Side-chain changes in a minibinder against an archaeal (Fe-S)-binding protein

The target is an (Fe-S)-binding protein, or possibly one domain of it, from a Candidatus Verstraetearchaeota archaeon. All structures and effects on binding here come from computer prediction, and none is measured.

Target sequence: MSLREMSKEKIYRDSRKCIRCGYCVYVCPSWIAHGRREPYSPRARSILAALALENPGDTELLLMSLDTIYSCNTCKRCYLECPTGVNVADMVIYVRHFLVNALAEKGKL

Starting binder: NDMRENILKLALRFIRFFRKKGMTDLVEKTEKMYDYVKKNDSDEAIYEAIEFLGKAVLIVYKQ

The 63-residue binder lays its first and third helices against a mostly helical surface. Helix 1 runs from target L3 past H97 and N101 to L109. Helix 3 covers target L3, I93, Y70 and V100, ending near L63 and L103. Mutations are always in the binder, and each mutant is compared with the reference, the best design so far.

Problem. Binder R13 forms a salt bridge with target E105 and hydrogen-bonds to the A104 backbone. Binder Y61 rests against target T59, L63, L103 and K108 and bonds to the L103 backbone. Is R13K+Y61R predicted to enhance affinity, reduce it or leave it alone?

Solution. It reduces predicted affinity greatly, and no reliable binding arrangement emerges. Lysine keeps the charge but has less reach, while arginine puts a charge among leucines. Either could be responsible.

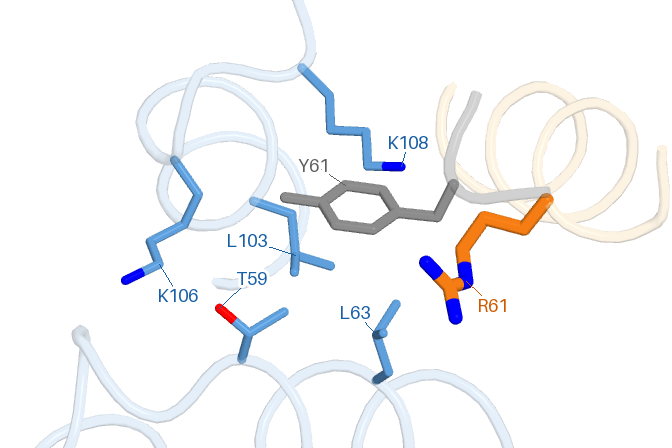
Y61R overlaid on the reference pose near target T59, L63, L103 and K108, with the old side chain gray, the new one orange and target residues blue. Each close-up shows one of several predicted models, with close polar atoms joined by dashes; the text counts only contacts that most of the models share.

Problem. Binder F14 lies against target V100 and L109, beside R13 and its salt bridge to target E105. Is predicted binding lower or higher after R13K+F14N?

Solution. Much lower, with the binder's placement uncertain. Small, polar asparagine probably covers these hydrophobic residues poorly, though R13K may contribute.

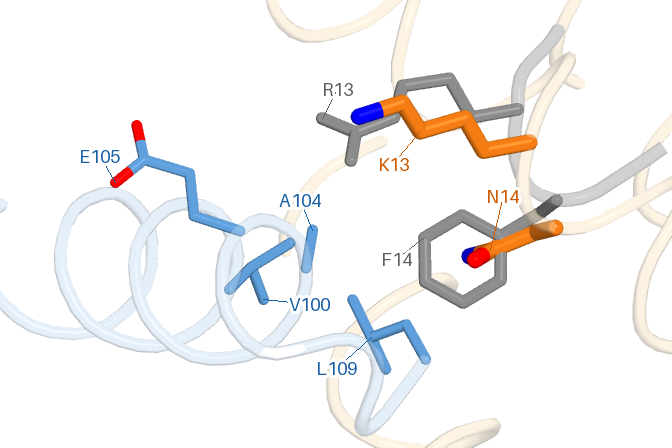
R13K+F14N beside target V100, A104, E105 and L109.

Problem. Binder F17 touches target L109, D43 grazes target M1 and L3, and E51 grazes target Y70. Would F17W+D43N+E51S be worth keeping?

Solution. Not especially; predicted binding barely changes, and the reference stays. W17 still touches target L109, N43 bonds to the target M1 backbone, and S51 remains marginal. These peripheral positions seem tolerant, unless their effects cancel.

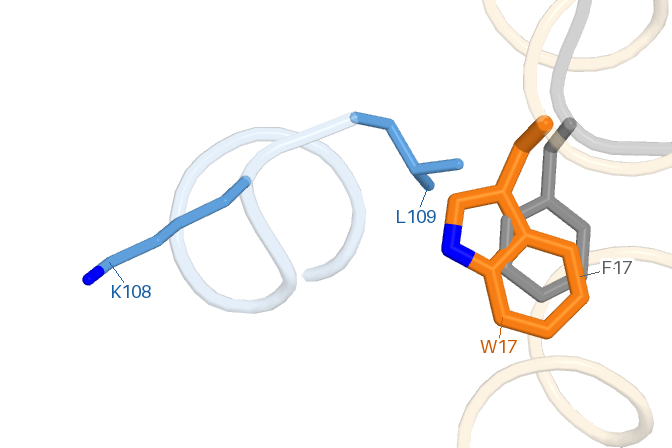
F17W beside target K108 and L109.

Problem. Binder I50 sits against target Y70, R96 and H97, with a backbone hydrogen bond to Y70. D43 skims target M1 and L3, and Y61 lies by target L63 and L103. Is D43H+I50E+Y61W worth making?

Solution. Probably not; binding is predicted to fall steeply, and no dependable pose appears. Burying glutamate at the centre could be costly, and tryptophan may be too bulky, but the effects cannot be separated.

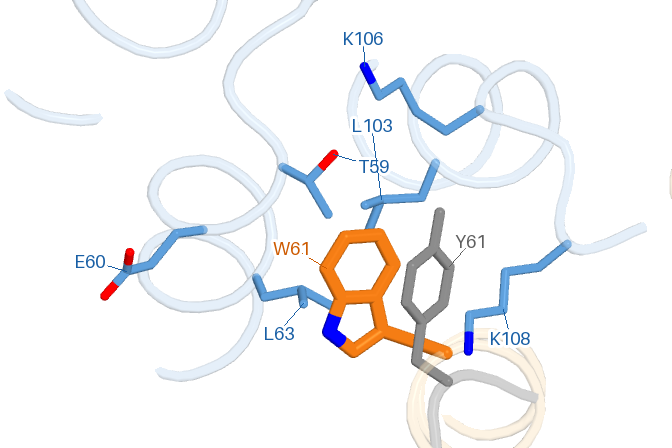
Y61W overlaid on the reference pose near target T59, L63, L103 and K108.

Problem. Binder F14 covers target V100 and L109, I46 meets target L3, and Y47 meets target L3 and I93. After F14M+I46L+Y47L, does the binder bind more or less avidly?

Solution. Less avidly, by prediction, and its position becomes doubtful. All the replacements are hydrophobic, which suggests that shape also matters somewhere among these sites.

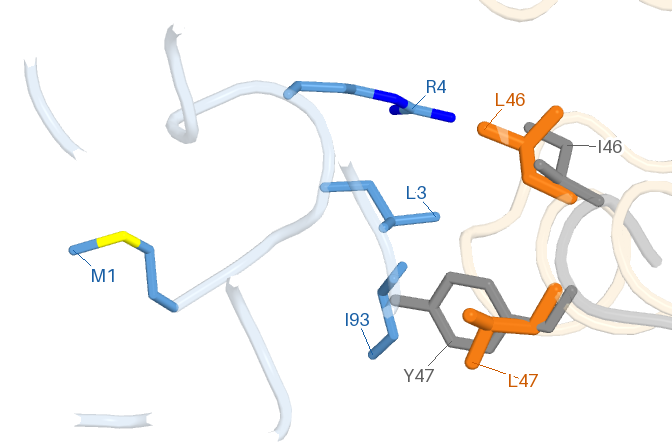
I46L+Y47L near target M1, L3, R4 and I93.

Problem. Binder I7, in helix 1, only brushes target H97. Does I7G weaken the interaction?

Solution. Yes, the predicted interaction weakens, leaving no trustworthy pose. So slight a contact hardly explains this. Glycine may loosen the helix, and it offers the histidine no side chain.

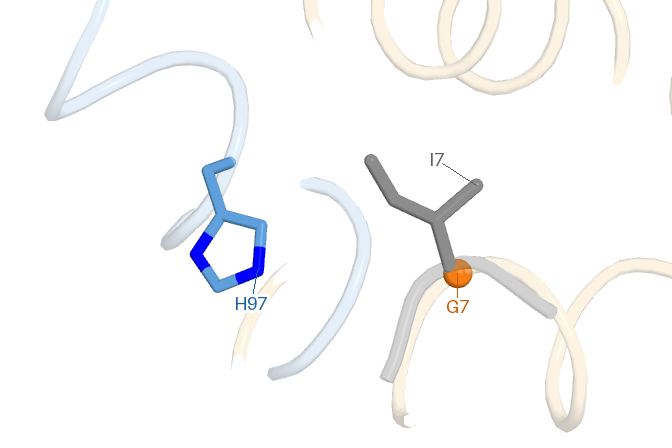
I7G next to target H97.

Problem. Take binder I7 again, at the fringe of target H97. Categorise I7N as affinity-enhancing, affinity-reducing or affinity-neutral.

Solution. Strongly affinity-enhancing in the prediction, so this mutant becomes the reference. N7 hydrogen-bonds to target H97, a likely source of the gain, since neither isoleucine nor glycine has a side chain that can do so. Packing also adjusts: binder I50 trades packing on target Y70 for V100, binder L53 leaves V100, and binder Y61 reaches target G107.

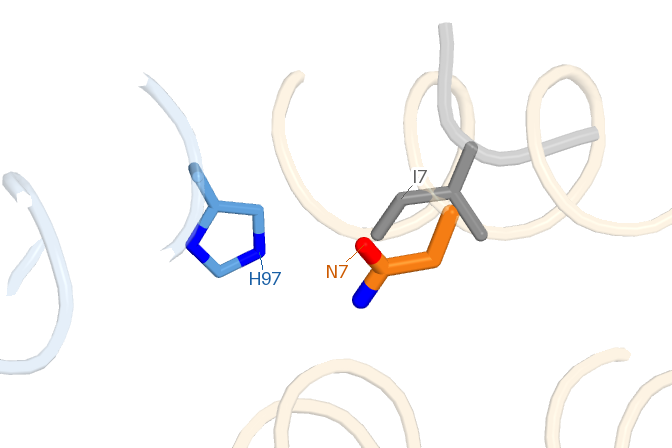
I7N next to target H97.

Problem. Binder I50 now lies against target R96, H97 and V100. Binder Y61 contacts target T59, L63, L103 and G107, bonding to the backbones of L103 and G107. Does I50N+Y61F lower or raise predicted binding?

Solution. It lowers it sharply, and the binder shifts. N50 touches target I93 and bonds to R96, while F61 meets target L66, L103 and K108 but has no hydroxyl for backbone bonds. New polar contacts elsewhere apparently cannot make up for the altered central packing and lost bonds.

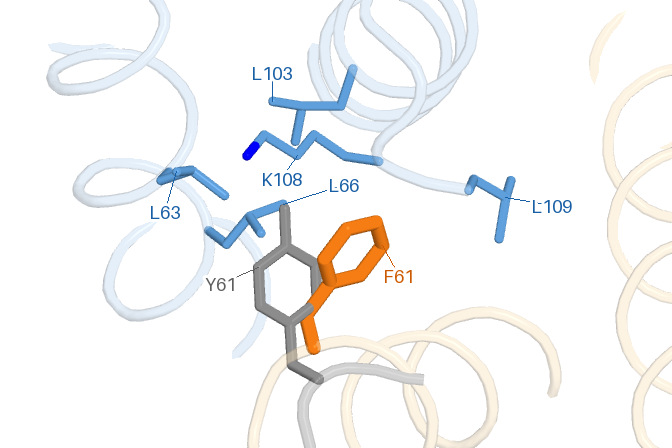
Y61F near target L63, L66, L103 and K108, with the old binder overlaid on the new pose.

Problem. Binder L10 rests on target V100 and N101, R13 now bonds to the target L109 backbone, and F14 covers target V100 and L109. If L10Q+R13L+F14M were adopted, would it help?

Solution. No, predicted binding declines drastically, with no credible placement. The mutant makes a hydrophobic contact polar and removes both a hydrogen-bond donor and an aromatic ring. Any of these could hurt.

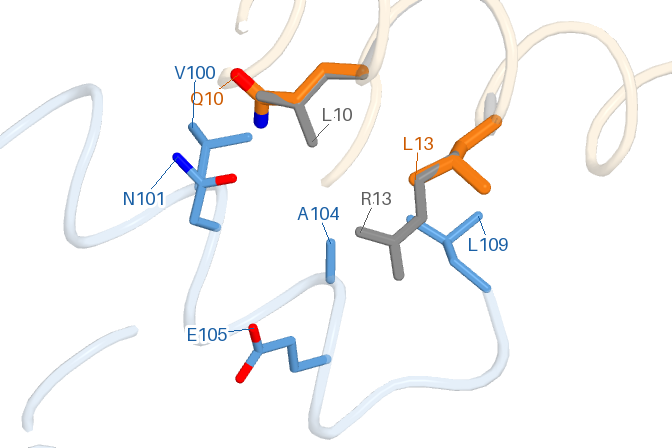
L10Q+R13L overlaid on the reference pose near target V100, N101, A104, E105 and L109.

Problem. Binder V57, in helix 3, touches target L103. Is V57L worth making?

Solution. Probably not here; a large fall in binding is predicted. L57 reaches target L66 and V100 as well as L103, but binder Y61 loses target T59 and its bond to G107, and binder R13 switches from the target L109 backbone to A104. In this setting the larger side chain may disturb its neighbours, so more contact need not mean a better fit.

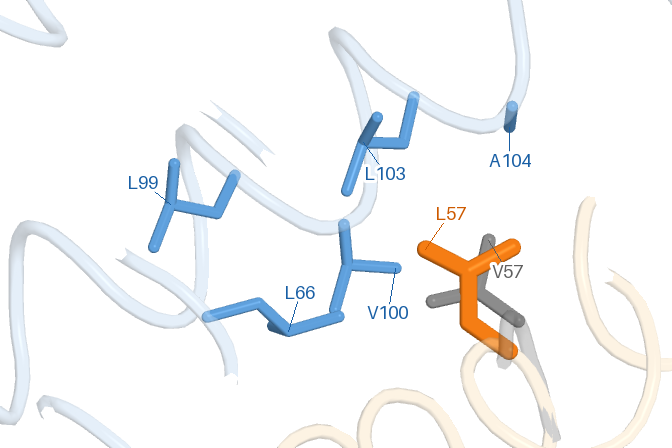
V57L among target L66, L99, V100, L103 and A104.

Problem. Binder M3 contacts target L3, Y94 and H97, I50 contacts target R96, H97 and V100, and V57 contacts target L103. Does M3F+I50L+V57T make binding more or less avid?

Solution. Apparently neither; predicted binding looks unchanged, and the reference stands. F3 keeps the same partners, L50 retains target H97 and the backbone bond to Y70, and T57 touches target L66 and L103. Binder L53 regains target V100, perhaps compensating for the contact lost at position 50.

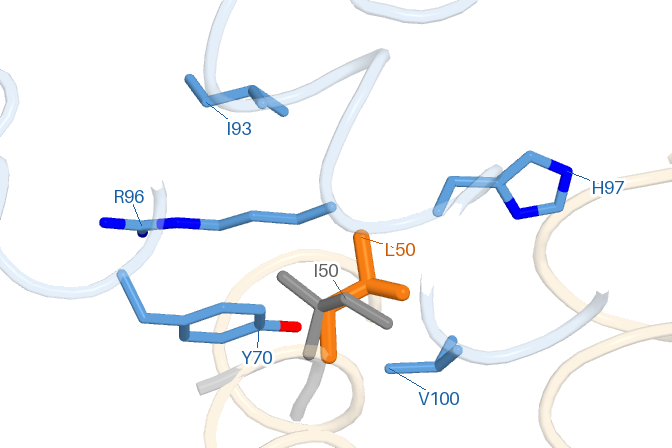
I50L among target Y70, I93, R96, H97 and V100.

Problem. Binder K32, in helix 2, has no lasting target contact, while Y47 leans on target L3 and I93. Does K32R+Y47A weaken the interaction?

Solution. No, it is predicted to tighten, and both mutations enter the reference. A47 keeps only target I93, and R32 stays out of contact. Binder E51 loses a salt bridge to target R96, and binder Y61 loses target T59. These losses do not explain the gain; a smaller residue 47 may seat the helix better, but neither mutation is tested alone.

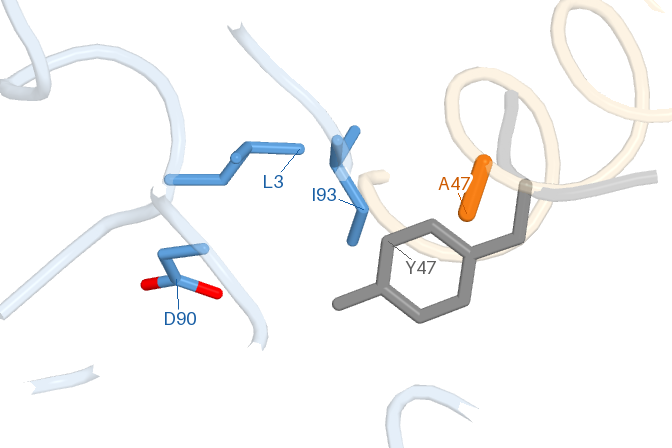
Y47A near target L3, D90 and I93.

Problem. Binder R13 bonds to the target L109 backbone, and loop residue S42 just reaches target R4. Classify R13H+S42M as enhancing, reducing or neutral for affinity.

Solution. Strongly reducing, according to the prediction. H13 touches target L109 without the hydrogen bond, M42 remains marginal, and binder A47 loses target I93. Histidine's shorter reach is a plausible cause, though not an isolated one.

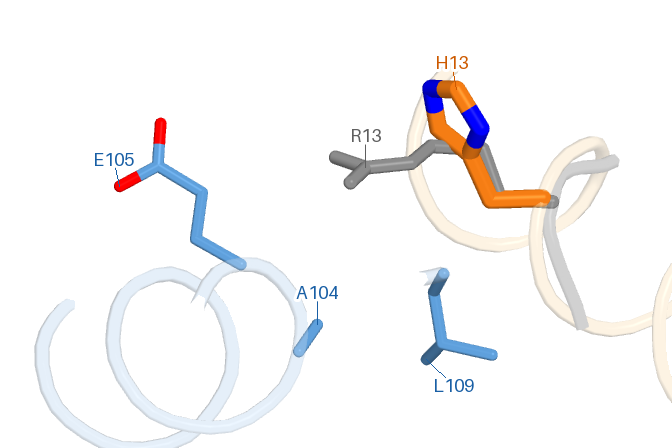
R13H near target A104, E105 and L109.

Problem. Binder D43 now forms a salt bridge with target R4, touches L3 and bonds to its backbone. Binder Y61 contacts target L63 and bonds to the L103 and G107 backbones. Is predicted binding lower or higher after D43W+Y61L?

Solution. Far lower. W43 lies against target M1, S2 and L3, L61 retains only target L103, and binder I46 loses target L3. Both ends of helix 3 give up polar anchors, which probably explains the fall.

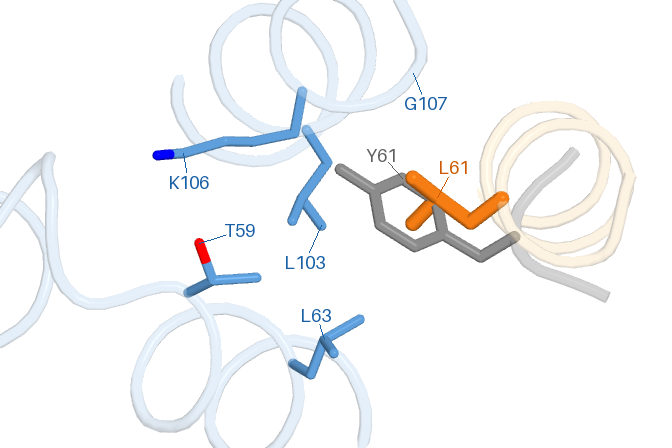
Y61L near target T59, L63, L103, K106 and G107.

Problem. Binder F14 touches target V100 and L109, loop residue D41 pairs with target R4, and V60 touches target L109. Would F14Y+D41P+V60A be worth keeping?

Solution. No, predicted binding drops heavily and the pose is unresolved. A hydroxyl enters a hydrophobic patch, a salt bridge becomes impossible, and cover for target L109 shrinks. Their separate costs are unknown.

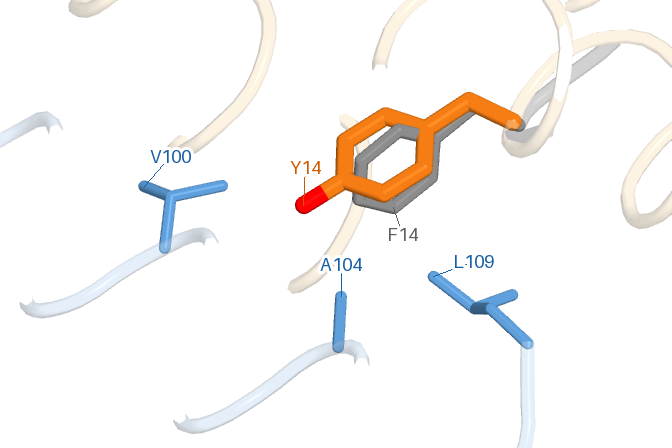
F14Y overlaid on the reference pose near target V100, A104 and L109.

Problem. Binder N6 hydrogen-bonds to target N101, S42 skims target R4, and D43 holds target L3 and R4. Is N6T+S42N+D43G worthwhile?

Solution. Probably not; a steep loss of binding is predicted, with no convincing arrangement. Threonine may fall short of target N101, while glycine removes the charge facing target R4 and may fray helix 3.

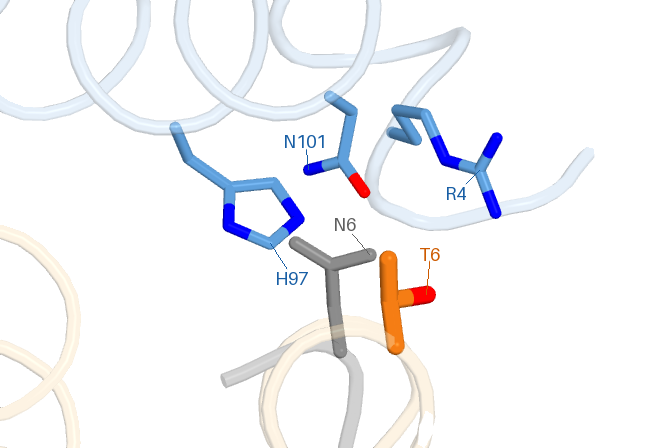
N6T with target R4, H97 and N101.

Problem. Binder N1 and K21 make no persistent target contacts, and V57 now touches target V100 and L103. After N1S+K21N+V57L, is binding more or less avid?

Solution. More avid, the prediction suggests, and all three mutations are kept. L57 adds target A104, while S1 and N21 remain out of contact. Binder D43 gains a bond to target S2, and binder Y61 loses its bond to target G107. V57L alone scored badly earlier, when L57 reached target L66. Its fit may depend on the intervening K32R+Y47A or on its companion mutations; the contacts do not settle which.

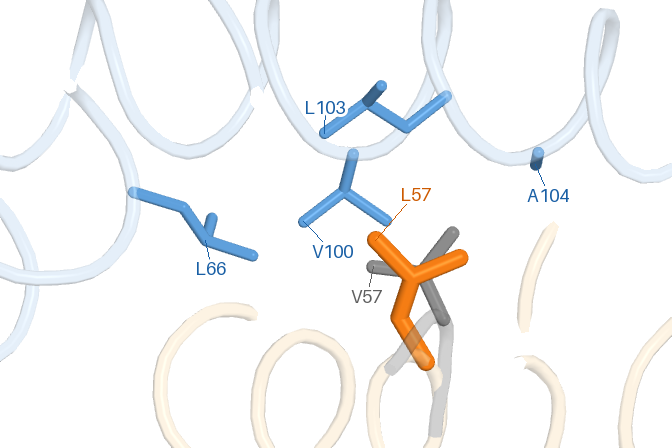
V57L among target L66, V100, L103 and A104.

The best design overall carries N1S+I7N+K21N+K32R+Y47A+V57L. It is predicted to bind far better than the start, with a confidently modelled interface.

Final binder: SDMRENNLKLALRFIRFFRKNGMTDLVEKTERMYDYVKKNDSDEAIAEAIEFLGKALLIVYKQ

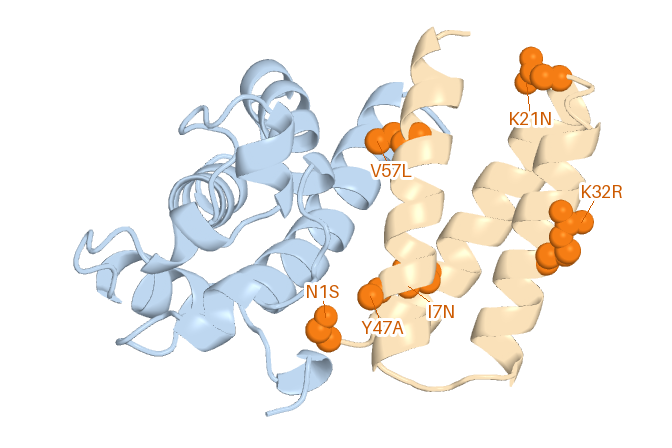
The whole final complex, with the target pale blue, the binder pale orange and side chains that differ from the start as orange spheres.

The predictions favor a hydrophobic centre with well-placed polar partners around it. Binder L10, F14, F17, I50, L57, V60 and Y61 cover target V100, L103 and L109. The clearest single gain comes from asparagine at binder position 7, facing target H97. Other favored polar partners are binder N6 for target N101, R13 for target E105 and the L109 backbone, D41 and D43 for target R4, and Y61 for the target L103 backbone. Alanine suffices at binder position 47, while leucine at 57 depends on its setting.

The predictions argue against glycine at binder position 7, polar residues at 50, and replacing R13, F14 or Y61. Apart from the glycine, those warnings rest on combined mutations, so they mark risky positions without fixing the cost of each.